# Editing a nanobody against a Sphingomonadales porin

At one side of the binding site, a leucine sat in a loop of the target, its greasy side chain flanked in sequence by a glutamate and an aspartate. The target was a porin family protein from Sphingomonadales, and the binder was a 121-residue nanobody. All structures and outcomes described here were computed predictions, and none came from an experiment.

Target sequence: MKKFVLASVAALAFATPSVAAEFSGPRIGATVGFVDDDFAGTDTFTYGVNAGYDFDLGKTVAGATVEWQDSDEDALSRDLAITGRLGVKAGDKALVYALAGYTNLGIETVGDNVHLDGARVGAGVELAFTPRFYGQVEYRYSNYELDVDGHQMLVGLGVRF

Starting nanobody: EVQLVESGGGLVQAGGFLRLSCELRGSSVENNKMAWFRQAPGKEREFVAGMAENIYYAEFVKGRFTISRDNAKSTVYLQMSSLKPEDTAIYFCARIDARSGLGGPEVTIYWGRGTQVTVSS

This is the structural model for those sequences.
């Protein structure tokens, strides 16, 4: 059984007078991952921080992101990534983007760490709440060595400088 | 309970041949992700070779080592040839339980005790 949990974030629609968003410059953000209680009967939770830089190319935006992510499971997995993104502006306040890049999954075992390399692809929507603050929803898929893979749906908040 | 028992390690001359075995007790090796890792003194444990739906080799050992399995014996093998002194390490067998989910991959690793491989020059 699969649940669709996307709709309520998108409803943070632009109630204020139009403020032109500039999708450029450095940014810092934090994300949390969606809980999957239908599959394992146990809540799974991820959280992360990221930093990035965007170039406003007019109708499009290109950028790069470095990200650290962790999980609250007993088998703690750390995920480090560097990704590029390319997006198109939708109206004054939204960016619809795709991303791709490299990720490294760190798997903590009893007293030792193991790393698997992988590739990541994804897509998302970034919404500017103010000239400095934004939110985002992102879906992504990562495929690592040994056919280890995972899907993520993330909600995030961030600050542009 | 899943148990992994490695054997076949030992001392060998450079250029030699060695076959490591890993018996998986309490489960079949069929349809499981099985891998070999190694750890040299003072270094992190590093991936060597693995078998899932596909076979994976680390770049530094590709062409010299071959991973295989025998489902009837619940055993995974690492056939090592053209051994170099740099291959000296403790070699660990691992069963990797991985599941896809919305929070990323969920991974648990079951380790064996390891078997020492020493390659003299």

Residues are numbered sequentially along each chain, without an antibody numbering scheme. In the starting model, that leucine, target Leu146, and its neighbour Asp147 met the binder's CDR2 loop. CDR3 reached target Val148 to His151 and a strand carrying Ile107 and Thr109, while the framework touched target Asp112 and Val114. Every edit was made in the binder, on the current lead.

## Trial 1: p.Ile109Asn

With p.Ile109Asn, predicted affinity fell sharply below that of the starting design. Ile109, in CDR3, had packed against target Ile107, Thr109 and Val114, whereas the variant could not be placed reliably on the target. Asparagine is similar in size but polar, so this largely hydrophobic patch probably needed a nonpolar partner.

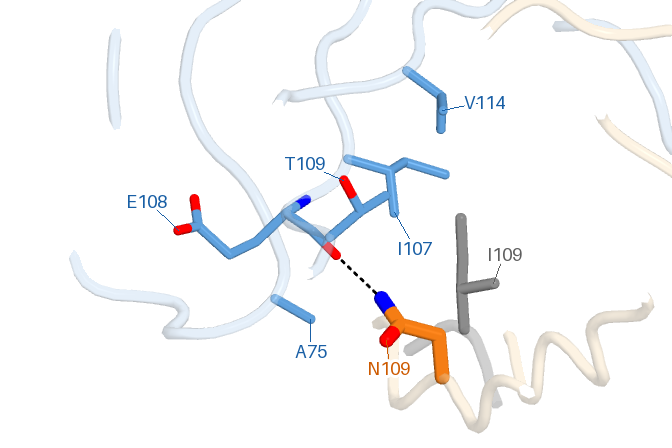
The p.Ile109Asn edit near target Ile107, Thr109 and Val114, with the old side chain gray, the new one orange and target residues blue. The close-ups each come from a single predicted structure, whose polar contacts are dashed; the discussion ignores those that don't recur across predictions.

## Trial 2: p.Asp97Glu

The p.Asp97Glu variant ranked about level with the current lead and was not kept. Neither acid made a lasting target contact from this CDR3 position. Binder Ile109 lost its packing on target Ile107, at no evident cost.

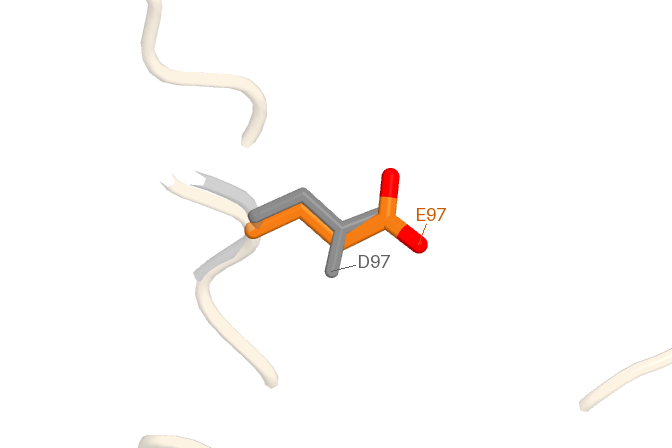
The p.Asp97Glu edit, with no target residue close enough to draw.

## Trial 3: p.Ala98Val/p.Arg99Asn

The pair p.Ala98Val/p.Arg99Asn ranked far worse. In CDR3, Ala98 had rested on target Val148 and Arg99 on target Phe39; afterwards no dependable complex emerged. A branched valine may have crowded the first contact, or the shorter asparagine may have missed the second.

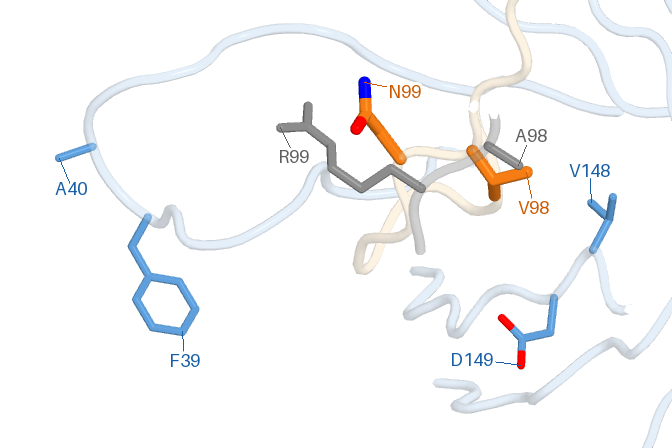
The p.Ala98Val/p.Arg99Asn edits near target Phe39, Val148 and Asp149.

## Trial 4: p.Gly50Asp/p.Ala52Asp

Predicted affinity decreased steeply with p.Gly50Asp/p.Ala52Asp. In CDR2, Gly50 had grazed target Leu146, and Ala52 had packed on Leu146 and Asp147. The variant's placement was uncertain. Carboxylates would plausibly be unwelcome beside both a leucine and another acid, though either edit could have been responsible.

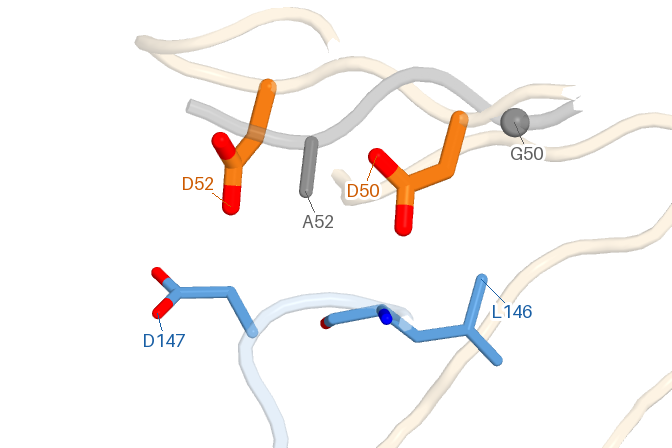
The p.Gly50Asp/p.Ala52Asp edits beside target Leu146 and Asp147.

## Trial 5: p.Ser100Gly

On its own, p.Ser100Gly produced a large decrease in predicted affinity. The CDR3 serine had packed against target Asp149 and hydrogen-bonded to it, and the glycine variant had no well-defined bound position. Glycine removes the hydroxyl and frees the backbone, so a lost bond and a floppier loop may both have contributed.

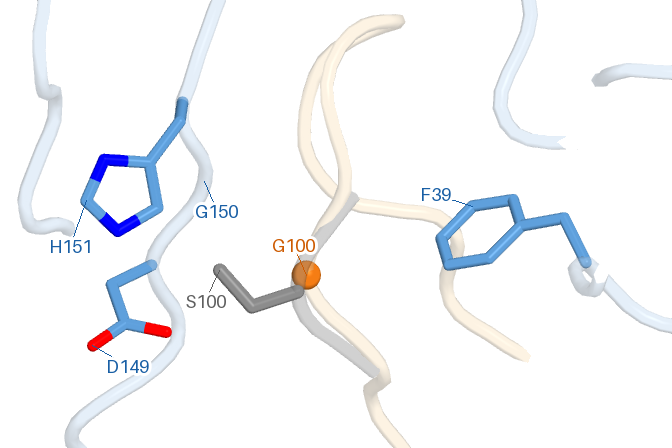
The p.Ser100Gly edit near target Phe39, Asp149 and His151.

## Trial 6: p.Ala52Tyr/p.Gly103Leu

Combining p.Ala52Tyr/p.Gly103Leu gave a design that ranked much worse. Ala52 had fitted against target Leu146 and Asp147, while Gly103 in CDR3 had skimmed target Phe34, Thr46, His151 and Gln152. No convincing complex remained. Both edits added bulk close to the target, so crowding at one or both sites was a likely cause.

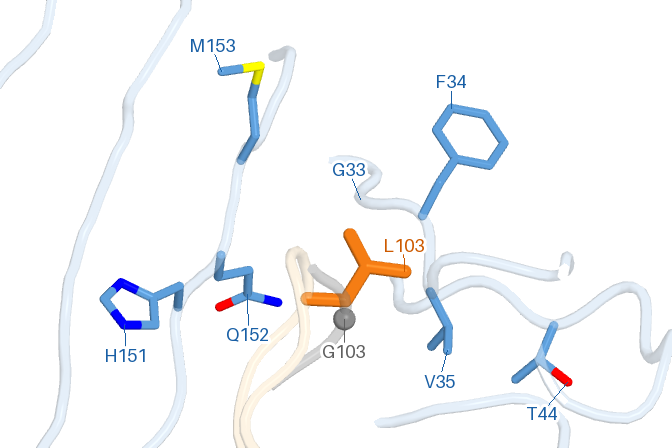
The p.Gly103Leu edit near target Phe34, His151 and Gln152.

## Trial 7: p.Glu53Lys/p.Val107Ile

The p.Glu53Lys/p.Val107Ile design ranked worse than the current lead. In CDR2, lysine kept the backbone hydrogen bond to target Asp147 and removed a like-charge pairing with it. In CDR3, the new isoleucine still touched target Ile107 and also reached Val148, while framework Glu44 gained contact with target Asn113.

However, binder Asn54 lost a hydrogen bond to target Asp147, and binder Pro105 came off target Leu105. Those losses may have outweighed the gains, a reminder to look beyond the edited residues.

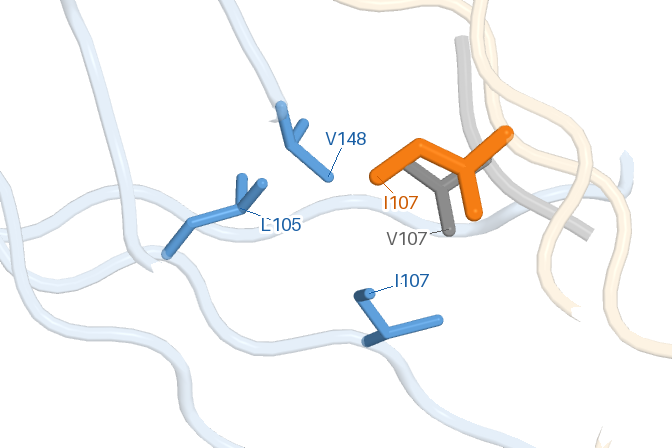
The p.Val107Ile edit near target Leu105, Ile107 and Val148.

## Trial 8: p.Gly50Arg/p.Arg99Tyr

A steep drop in predicted affinity followed p.Gly50Arg/p.Arg99Tyr. Gly50 had lain just within reach of target Leu146, and Arg99 against target Phe39, but the variant could not be positioned with confidence. Both charges had now fared badly at binder position 50, which hinted at limited room, although each had come with a second edit.

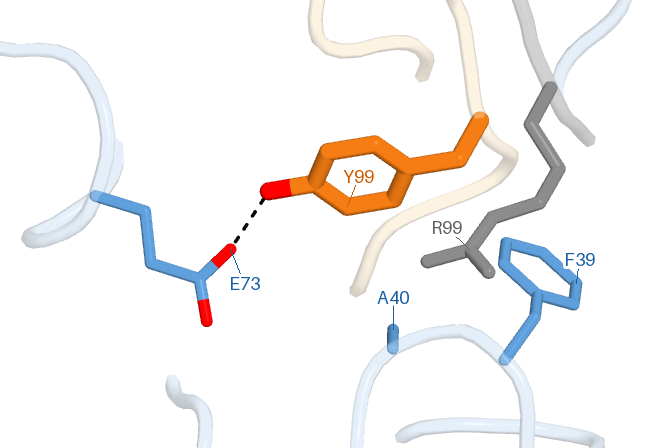
The p.Arg99Tyr edit near target Phe39, Ala40 and Glu73.

## Trial 9: p.Tyr56His/p.Pro105Ser

With p.Tyr56His/p.Pro105Ser, the nanobody ranked far worse. Tyr56 in CDR2 had covered target Glu145, Leu146 and Asp147, hydrogen-bonding to the aspartate's backbone and side chain. Pro105 in CDR3 had nestled against target Leu105, Tyr144, Val148 and Asp149. The variant yielded no trustworthy complex, perhaps because histidine lacks tyrosine's reach, or because serine lacks proline's rigid, nonpolar ring.

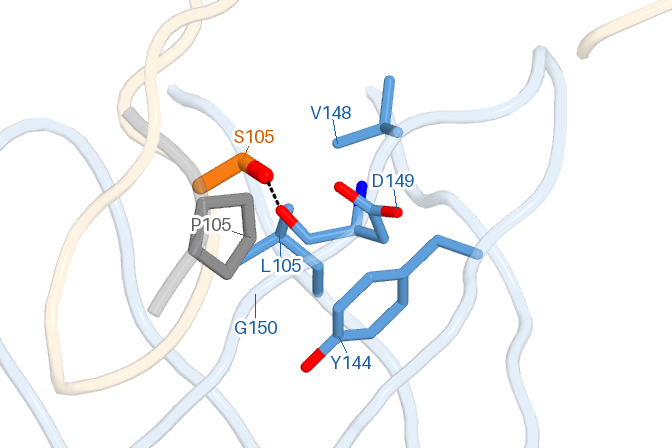
The p.Pro105Ser edit near target Leu105, Tyr144, Val148 and Asp149.

## Trial 10: p.Ile96Val

Predicted affinity increased with p.Ile96Val, and this variant became the current lead. Ile96 in CDR3 had only brushed target Leu146, whereas valine packed against it. Framework Phe47 also gained contact with target Leu116. A smaller residue making better contact suggested that trimming a methyl group let the surfaces settle closer together.

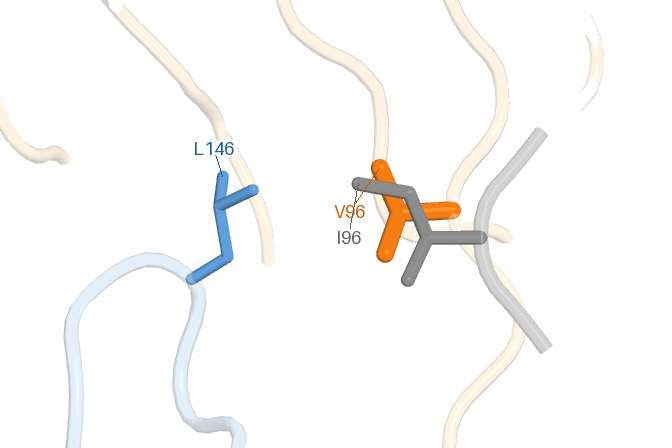
The p.Ile96Val edit beside target Leu146.

## Trial 11: p.Leu102Asn/p.Pro105Asn

Against the new lead, p.Leu102Asn/p.Pro105Asn ranked worse. In CDR3, Leu102 had packed on target His151, and Pro105 on the patch around target Tyr144 and Val148. Both asparagines instead touched target Val35, and Asn102 formed a backbone hydrogen bond with target Asp149.

The loop appeared to have shifted. Binder Ser100 lost its hold on target Asp149, binder Gly104 lost its backbone bond to target His151, and binder Glu106 came near the similarly charged target Glu73.

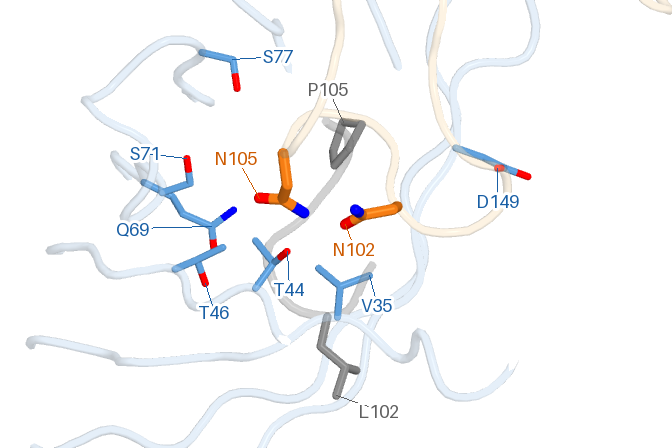
The p.Leu102Asn/p.Pro105Asn edits near target Val35 and Asp149, with the old binder laid onto the new pose.

## Trial 12: p.Tyr56Lys/p.Arg99Gly

The edits p.Tyr56Lys/p.Arg99Gly lowered predicted affinity greatly, leaving no reliable bound arrangement. Arg99 had only grazed target Asp38 and Asp149 in the current lead, whereas Tyr56 had engaged target Glu145 to Asp147 closely. Lysine's charge might seem suited to those acids, but it cannot reproduce a flat ring and hydroxyl. Glycine may also have loosened CDR3.

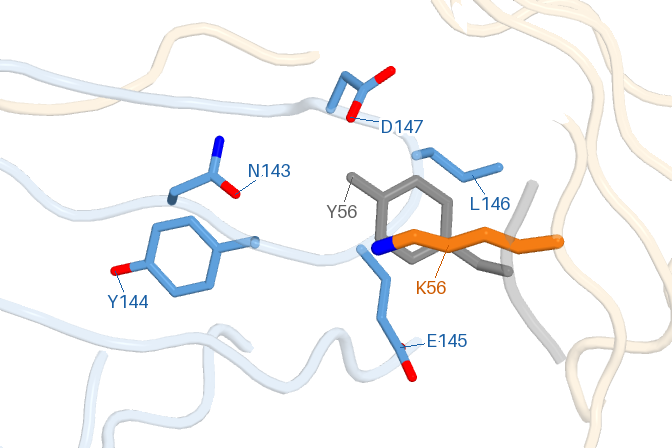
The p.Tyr56Lys edit near target Glu145, Leu146 and Asp147.

## Trial 13: p.Ala58Gly/p.Glu106Arg

The p.Ala58Gly/p.Glu106Arg variant ranked better and took over as the current lead, carrying Val96 with it. Position 58 in CDR2 made no persistent target contact before or after. In CDR3, Glu106 had packed only on target Leu76, while arginine extended across Phe39, Ala75 and Leu76. Binder Leu102 gained packing on target Phe34 and a backbone bond with target Asp36, and framework Glu44 met target Asp112.

Arginine's length, and perhaps its charge on an acid-rich target, offered the more visible explanation, but neither edit was tested alone.

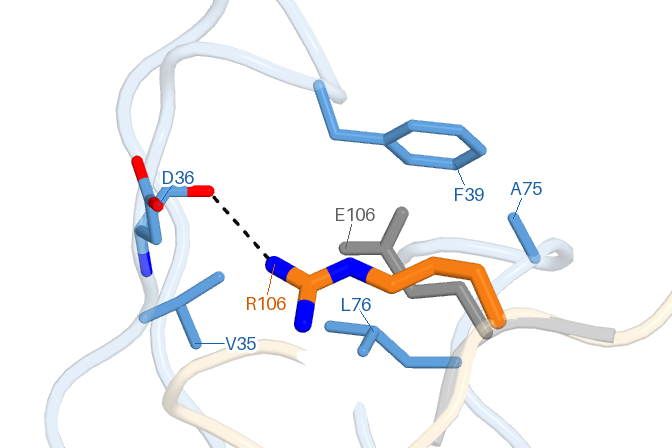
The p.Glu106Arg edit near target Phe39, Ala75 and Leu76.

## Trial 14: p.Tyr56Leu/p.Arg99Ser

Predicted affinity decreased markedly with p.Tyr56Leu/p.Arg99Ser. Leucine retained only the packing on target Glu145, giving up tyrosine's contacts with Leu146 and Asp147. Binder Lys33 and Asn54 also lost hydrogen bonds to target Asp147. Position 99 merely exchanged a glancing contact with target Phe39 for one with Asp149. The pattern suggested that Tyr56 helped organize the bonding around Asp147, although the serine's share remained unknown.

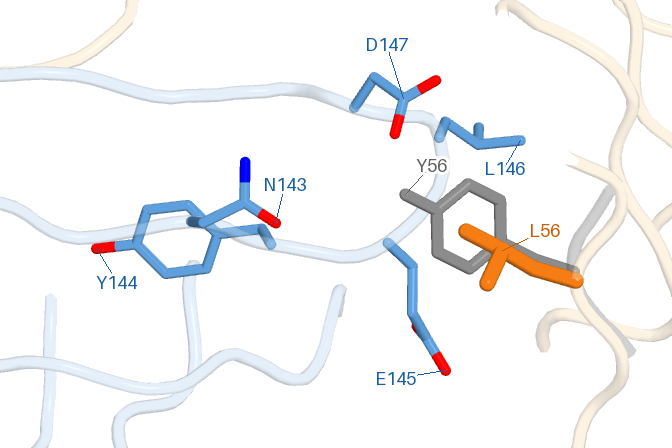
The p.Tyr56Leu edit beside target Glu145, Leu146 and Asp147.

## Trial 15: p.Ala35Leu

The single edit p.Ala35Leu ranked far below the current lead. Both alanine and leucine packed on target Leu146 from this CDR1 position. Binder Ile109 gained contact with target Val114, but framework Glu44 lost target Asp112 and His115, and framework Phe47 lost target Glu145. The larger side chain probably acted as a wedge, displacing the neighbouring framework from the target.

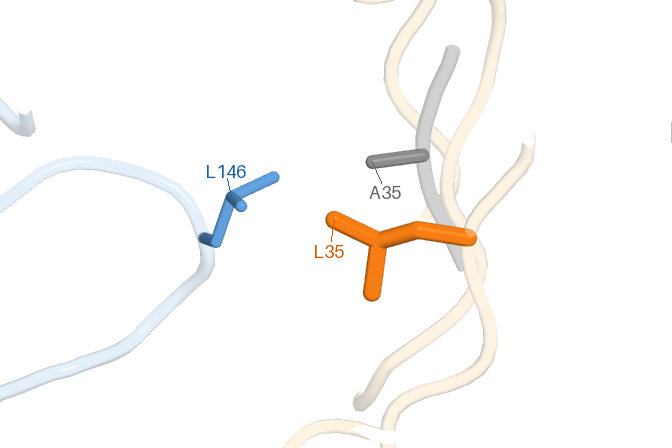
The p.Ala35Leu edit beside target Leu146.

## Trial 16: p.Leu102Tyr/p.Ile109Asp

For p.Leu102Tyr/p.Ile109Asp, the decrease in predicted affinity was large. Leu102 had sat among target Phe34, Asp36, His151, Gln152 and Met153, and Ile109 against target Ile107 and Thr109. No credible complex was found. Since asparagine alone had been damaging at binder position 109, aspartate may have sufficed here, leaving the tyrosine's effect unresolved.

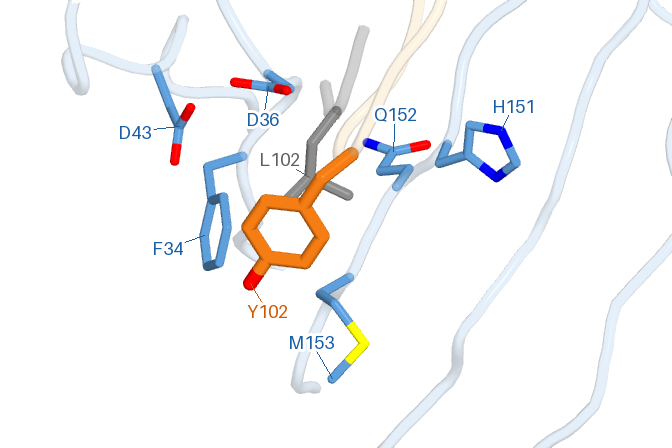
The p.Leu102Tyr edit near target Phe34, Asp36, His151 and Met153.

## Trial 17: p.Tyr56Leu/p.Ile109His

The nanobody carrying p.Tyr56Leu/p.Ile109His ranked much worse, and its position on the target was uncertain. It lacked both the tyrosine that had bonded to target Asp147 and the isoleucine that had packed on target Ile107 and Thr109. Leu56 had still allowed a modelled complex in trial 14, so the polar histidine may have added to the disruption.

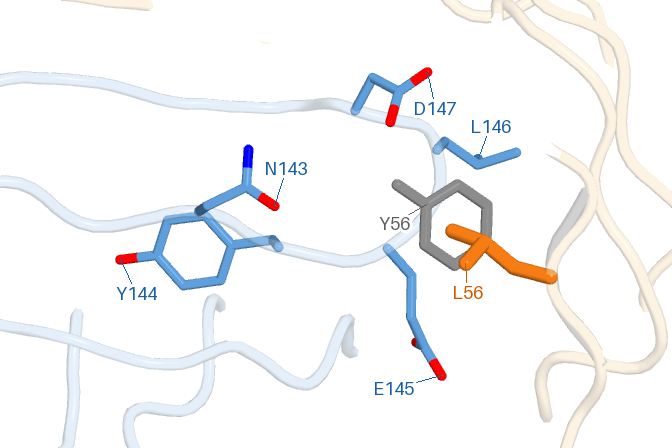
The p.Tyr56Leu edit near target Glu145 to Asp147, with the variant laid onto the earlier design's pose.

## Trial 18: p.Leu102Gln

Predicted affinity decreased with p.Leu102Gln. Glutamine kept the backbone bond to target Asp36, added hydrogen bonds to target His151 and the backbone of Phe34, and touched Val35. However, it gave up leucine's packing on target Phe34 and Met153, and framework Glu44 left target Asp112. The new bonds apparently did not repay the lost hydrophobic contact and the cost of drawing an amide out of water.

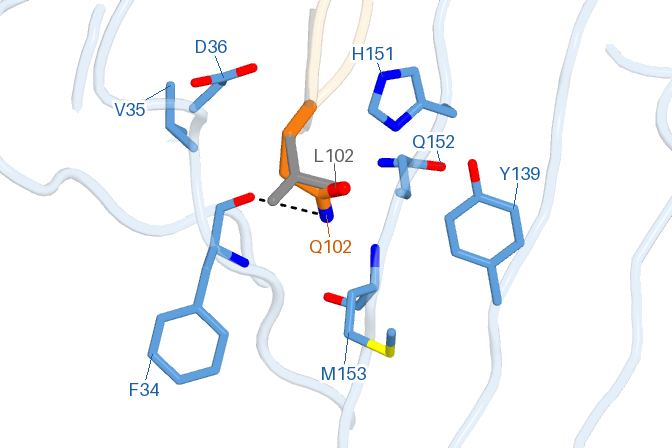
The p.Leu102Gln edit near target Phe34, Asp36, His151 and Met153.

## The resulting design and what the target favored

The best design overall came from trial 13 and carried p.Ala58Gly/p.Ile96Val/p.Glu106Arg. It ranked far better than the starting nanobody, and its interface was predicted with confidence.

Final nanobody: EVQLVESGGGLVQAGGFLRLSCELRGSSVENNKMAWFRQAPGKEREFVAGMAENIYYGEFVKGRFTISRDNAKSTVYLQMSSLKPEDTAIYFCARVDARSGLGGPRVTIYWGRGTQVTVSS

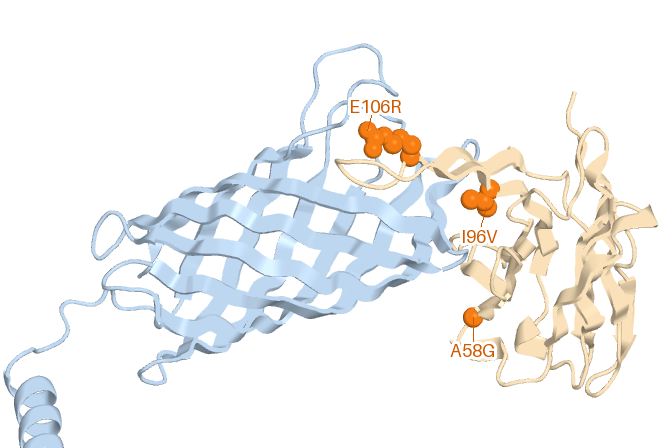
The whole final complex, with the target pale blue, the binder pale orange and side chains that differ from the start as orange spheres.

Around target Leu146, the predictions favored compact binder residues: alanine over leucine at 35, and valine over isoleucine at 96. Paired edits also argued for keeping Gly50 and Ala52 small and uncharged. At target Asp147, they favored the ring and hydroxyl of binder Tyr56, supported by hydrogen bonds from Lys33 and Asn54, although Tyr56 was never changed alone.

Along CDR3, the predictions favored Ser100 against target Asp149, and glycines at 101, 103 and 104 whose backbones bonded to target His151. Nonpolar side chains suited the nearby patches: binder Leu102 by target Phe34 and Met153, binder Pro105 by target Tyr144 and Val148, and binder Ile109 by target Ile107 and Thr109. A long arginine at binder position 106 suited target Phe39, Ala75 and Leu76, with the caveat that it arrived alongside Gly58. The unedited framework residues Phe37, Gln39, Arg45 and Trp111 completed the interface around target Thr109, Asp112 and Val114.

The changes to avoid, according to these predictions, were added bulk near target Leu146, loss of the binder's hydroxyls facing target Asp147 and Asp149, and polar replacements for the binder's hydrophobic contacts, even when they brought new hydrogen bonds.